# A nanobody against a Vibrio ferredoxin-type domain

A phenylalanine ends the chain of this target, the 2Fe-2S ferredoxin-type domain-containing protein from Vibrio. Its ring lay at the modelled nanobody-binding site, along with a cysteine-rich loop and a short helix. Every structure and binding outcome described here was computed, not measured.

Target sequence: MTVELVVNNKTNMVTKGESISDKAHSIEGAEFSCLKGKCGRCLVEVINGELGHLSNSELEFLKLMGLATDGKYRLLCQGIAKSNAVVRKF

Starting nanobody: QVQLVESGGGLVQAGGSLRLSCAASGLTLSTHITGWFRQAPGKEREFVAAISWSGNTLYADSVKGRFTISRDNSKNTQYLQMNSLKPEDTAVYYCAALPYDDDDDRYGYPYWGQGTQVTVSS

Numbering is sequential along each chain, without an antibody scheme. Initially, binder I33, A50, S52, N56 and L58 surrounded target F90, while CDR3 reached target K38, R41, F61, L64 and M65. Each mutant was compared with its parent, the best design up to that point.

## 1. Y to F at position 100

After Y to F at position 100, the binder showed parity with the parent in predicted affinity. This CDR3 residue traded packing on target R41 for a backbone hydrogen bond to target S33, and binder F47 left target L67. The hydroxyl seemed dispensable in this setting.

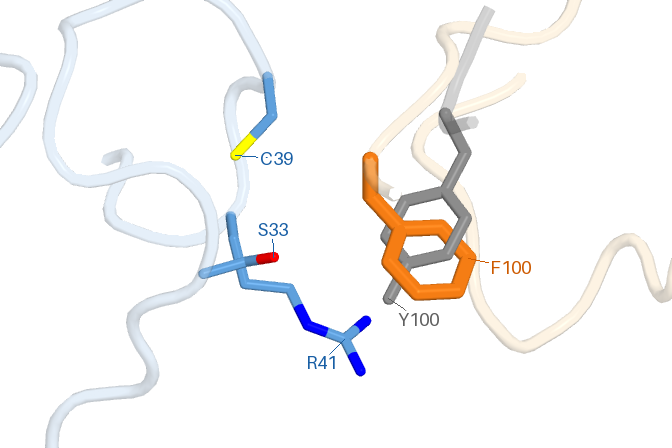
Y to F at position 100 near target S33, C39 and R41, with the old side chain gray, the new one orange and the target blue. Here and below, any dashes link polar atoms that lie close in one sampled model; some don't hold up in repeat predictions, and the text doesn't count them.

## 2. S to D at position 52, L to V at position 98

These substitutions were predicted to be unfavorable, and the mutant could not be placed reliably. In CDR2, S52 had rested against target F90; in CDR3, L98 had covered target F61 and M65. Either a charge beside the ring or a shorter hydrophobic side chain could have been responsible.

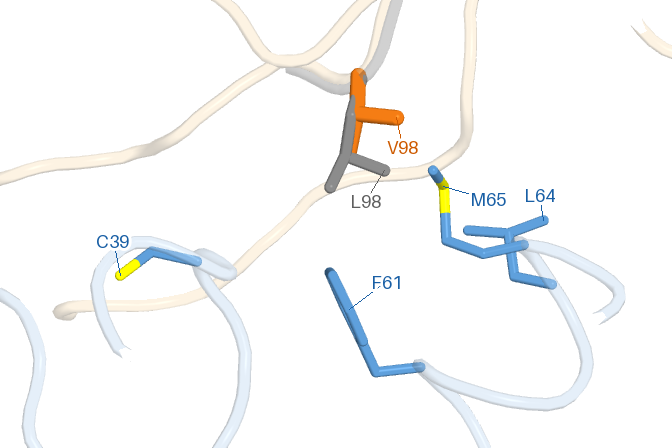
L to V at position 98, laid onto the parent's pose, with target F61, L64 and M65.

## 3. I to M at position 33, G to R at position 108

The binder carrying this pair roughly matched the parent in modelled binding. CDR1 residue 33 moved from target G40 and F90 to L43 and M65, while R108 in CDR3 found no lasting partner. Binder F37 and W112 gained target L64, and D102 gained target K36, perhaps offsetting packing lost on target F90 and Y73.

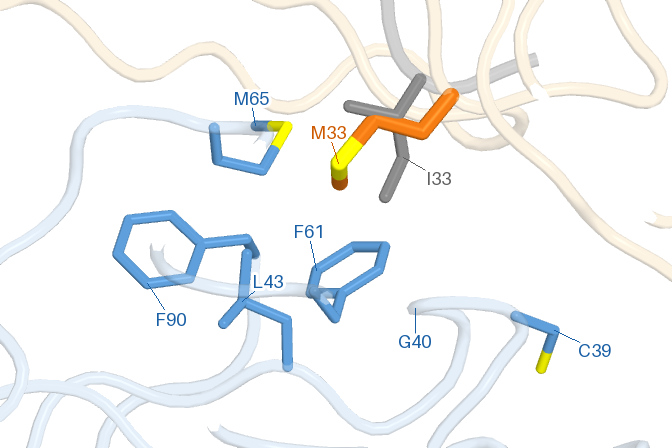
I to M at position 33 among target G40, L43, M65 and F90.

## 4. I to T at position 33, L to I at position 58

After these substitutions, expected affinity fell, and the binding geometry became uncertain. I33 had touched target G40 and F90, and L58 in CDR2 had spanned target L67, Y73 and F90. Threonine adds polarity and isoleucine branches nearer the backbone, so either might have disturbed this hydrophobic cluster.

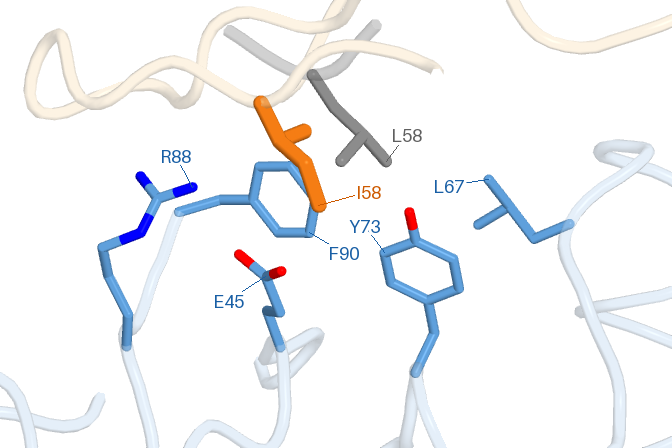
L to I at position 58 with target L67, Y73 and F90.

## 5. Y to L at position 107, G to N at position 108

This CDR3 pair had little predicted effect. Residue 107 lost its packing on target K38, but N108 took up that contact, and binder D102 reached target C34. The neighbors may have compensated for the missing ring.

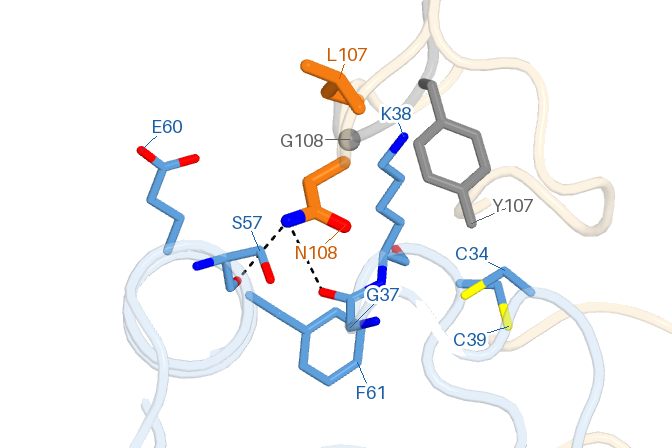
Y to L at position 107 and G to N at position 108 near target C34, K38 and F61.

## 6. Y to K at position 107, P to L at position 110

With these CDR3 substitutions, the binder outperformed the parent in predicted binding and became the new parent. K107 gave up the contact with target K38, while L110 packed on target L64 as proline had. Binder N56 gained a hydrogen bond to the backbone of target K89. Leucine may have fitted the helix better, though this mutant alone could not apportion credit.

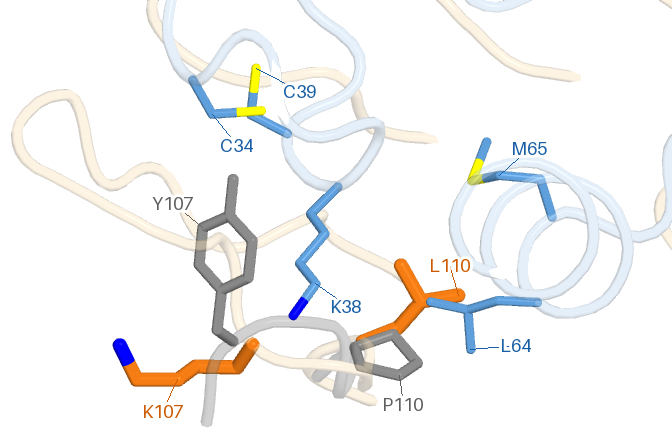
Y to K at position 107 and P to L at position 110 with target K38, L64 and M65.

## 7. L to S at position 98

After L to S at position 98, the binder lost predicted affinity and had no dependable pose. Leucine had packed on target F61, which a small polar serine would cover poorly. Together with the earlier valine mutant, this suggested a need for hydrophobic reach.

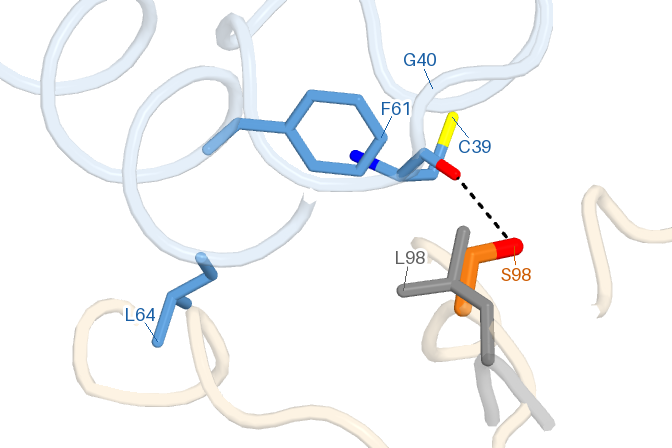
L to S at position 98 beside target F61 and L64.

## 8. I to G at position 33, N to Q at position 56

This combination was computed to be strongly unfavorable, leaving the complex poorly defined. Glycine removed the side chain that had met target G40 and F90. Glutamine lengthened a CDR2 residue that had touched F90 and hydrogen-bonded to the target K89 backbone. Both changes plausibly loosened the grip on the target's terminus.

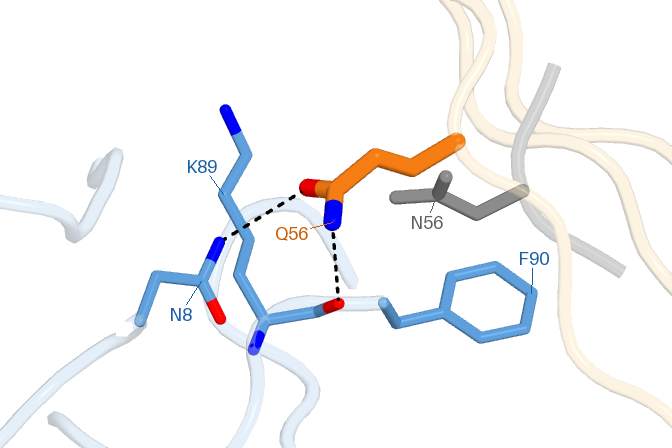
N to Q at position 56 near target K89 and F90.

## 9. I to M at position 51, N to H at position 56

This CDR2 mutant underperformed the parent in modelled binding, and its placement was unclear. I51 had only grazed target F90, whereas N56 had engaged both target K89 and F90. A histidine ring may have fitted poorly there, although methionine could also have shifted the loop.

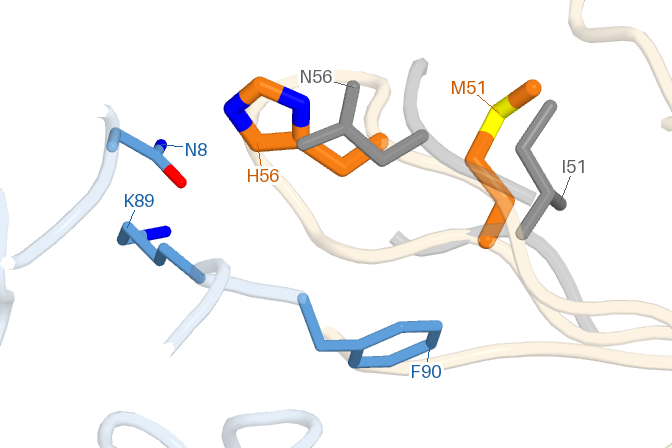
I to M at position 51 and N to H at position 56 with target K89 and F90.

## 10. L to V at position 58

After L to V at position 58, expected affinity dropped and no convincing pose emerged. Valine kept the hydrophobic character but probably lacked the length to bridge target L67, Y73 and F90. Like the earlier isoleucine, it also branched close to the backbone.

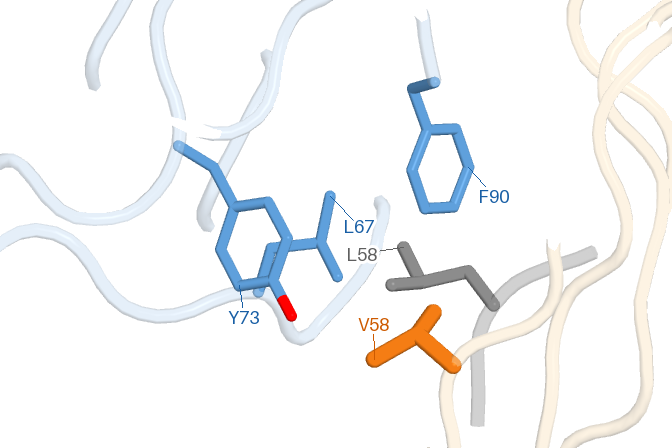
L to V at position 58 facing target L67, Y73 and F90.

## 11. T to S at position 31, N to L at position 56

The prediction for this pair was unfavorable, with the binder's orientation unresolved. T31 in CDR1 had barely reached target R41. Leucine resembles asparagine in size, but its side chain could not hydrogen-bond to the target K89 backbone. That made position 56 the likelier cause, though unproven.

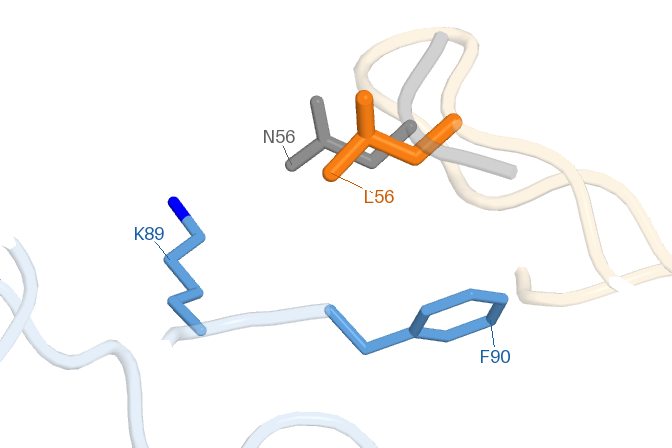
N to L at position 56 next to target K89 and F90.

## 12. S to E at position 52, L to F at position 58

The binder carrying these substitutions fell far below the parent in predicted binding and could not be docked with confidence. Both original residues had packed on target F90, and L58 also on target L67 and Y73. A charged glutamate and a bulky ring may each have crowded this patch.

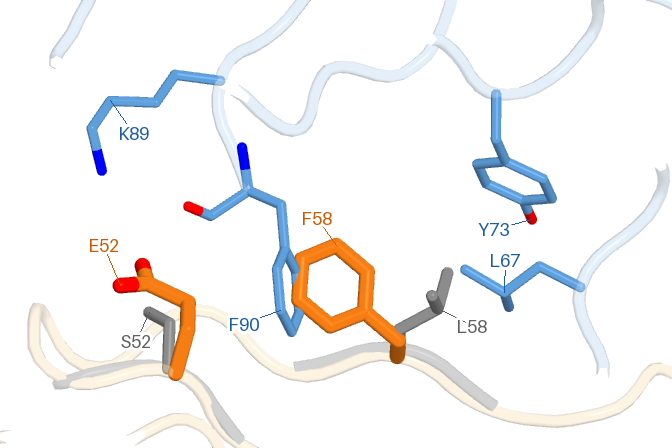
S to E at position 52 and L to F at position 58, laid onto the parent's pose, with target L67, Y73 and F90.

## 13. Y to F at position 100, L to P at position 110

After these substitutions, the binder showed a loss in computed affinity. F100 still packed on target R41 but lacked the hydrogen bond Y100 had made to it in this parent, and P110 still touched target L64. New hydrogen bonds from binder T31 to target R41 and binder S52 to target F90 did not compensate. Since F100 had been tolerated earlier, proline was the stronger suspect.

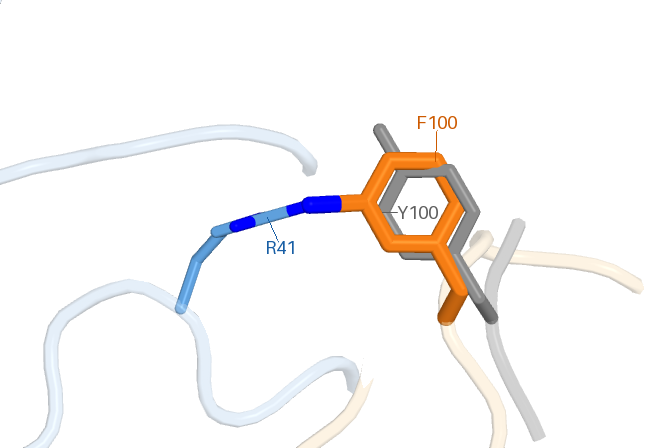
Y to F at position 100 beside target R41.

## 14. K to Y at position 107

K to Y at position 107 was predicted to be favorable, and the mutant became the parent. Lysine had held no stable contact, whereas tyrosine packed on target K38 and C39, probably gaining nonpolar contact while removing a like charge near K38. This design differed from the start only by L110, so that leucine was itself a predicted gain.

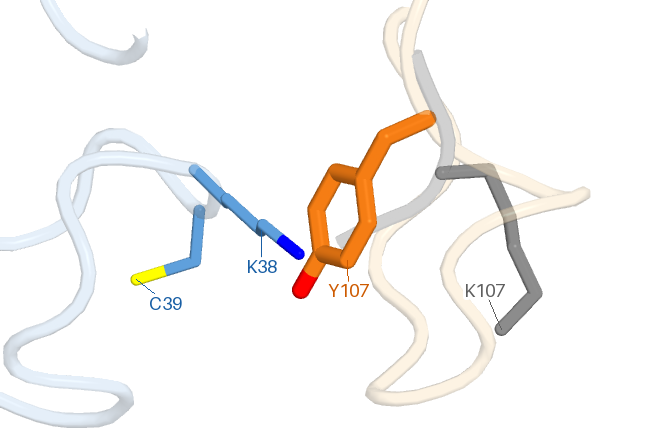
K to Y at position 107 with target K38 and C39.

## 15. P to I at position 99

The binder carrying P to I at position 99 surpassed the parent in modelled binding and replaced it. Neither residue made sustained contact with the target. However, binder Y100 gained packing on target C34 and K38, and binder D105 gained a backbone hydrogen bond to K38. Replacing proline may have let CDR3 settle against the cysteine-rich loop.

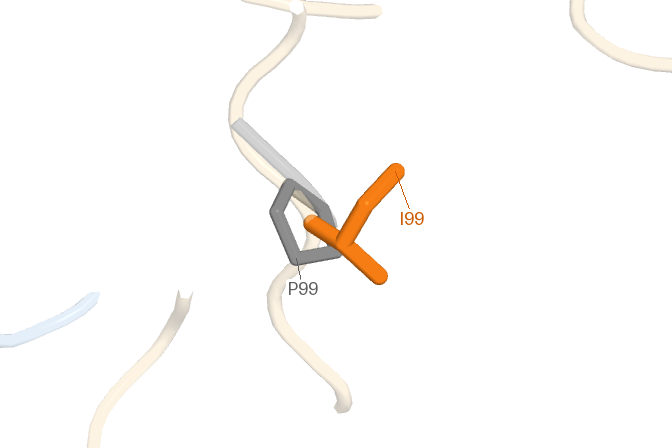
P to I at position 99, with no target residue close enough to draw.

## 16. G to S at position 108

After G to S at position 108, predicted affinity was about level, and the parent was retained. Glycine had only brushed target L64; serine hydrogen-bonded to the backbone of target K38. Binder R106 also gained a backbone hydrogen bond to K38, but D105 and Y107 lost their contacts with it, suggesting an even exchange.

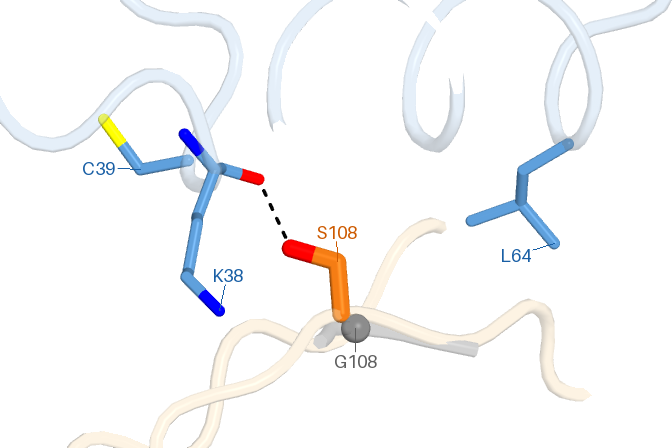
G to S at position 108 near target K38, C39 and L64.

## What this target wants

The best design was mutant 15, carrying P to I at position 99 and P to L at position 110. It was predicted to bind far better than the start, with moderate confidence in the interface.

Final nanobody: QVQLVESGGGLVQAGGSLRLSCAASGLTLSTHITGWFRQAPGKEREFVAAISWSGNTLYADSVKGRFTISRDNSKNTQYLQMNSLKPEDTAVYYCAALIYDDDDDRYGYLYWGQGTQVTVSS

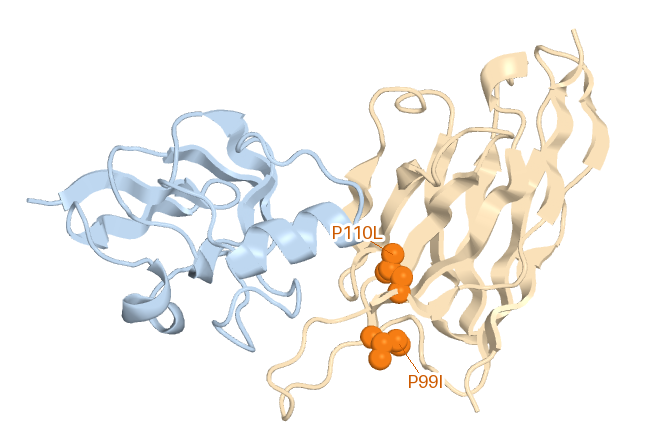
The final complex, with the target pale blue, the binder pale orange and the side chains that differ from the start as orange spheres.

The predictions favored keeping the binder's setting for target F90: hydrophobic I33, small A50 and S52, compact polar N56, and L58 reaching across to target L67 and Y73. Mutants with an acid at 52, glycine or threonine at 33, or any tested replacement at 56 or 58 fared worse, though only valine at 58 was tested alone. Nearby, binder W53 hydrogen-bonded to target E31, and binder D61 formed a salt bridge with target K72.

On the target's helix, the models favored hydrophobic cover: binder L98 on F61, L110 on L64 and framework F37 on M65. Shorter residues at 98 did poorly. At the cysteine-rich loop, they favored aromatic residues at binder positions 100 and 107, with acidic D105 beside target K38, while position 108 appeared permissive. Lysine at 107 and proline at 99 or 110 were the choices to avoid in CDR3.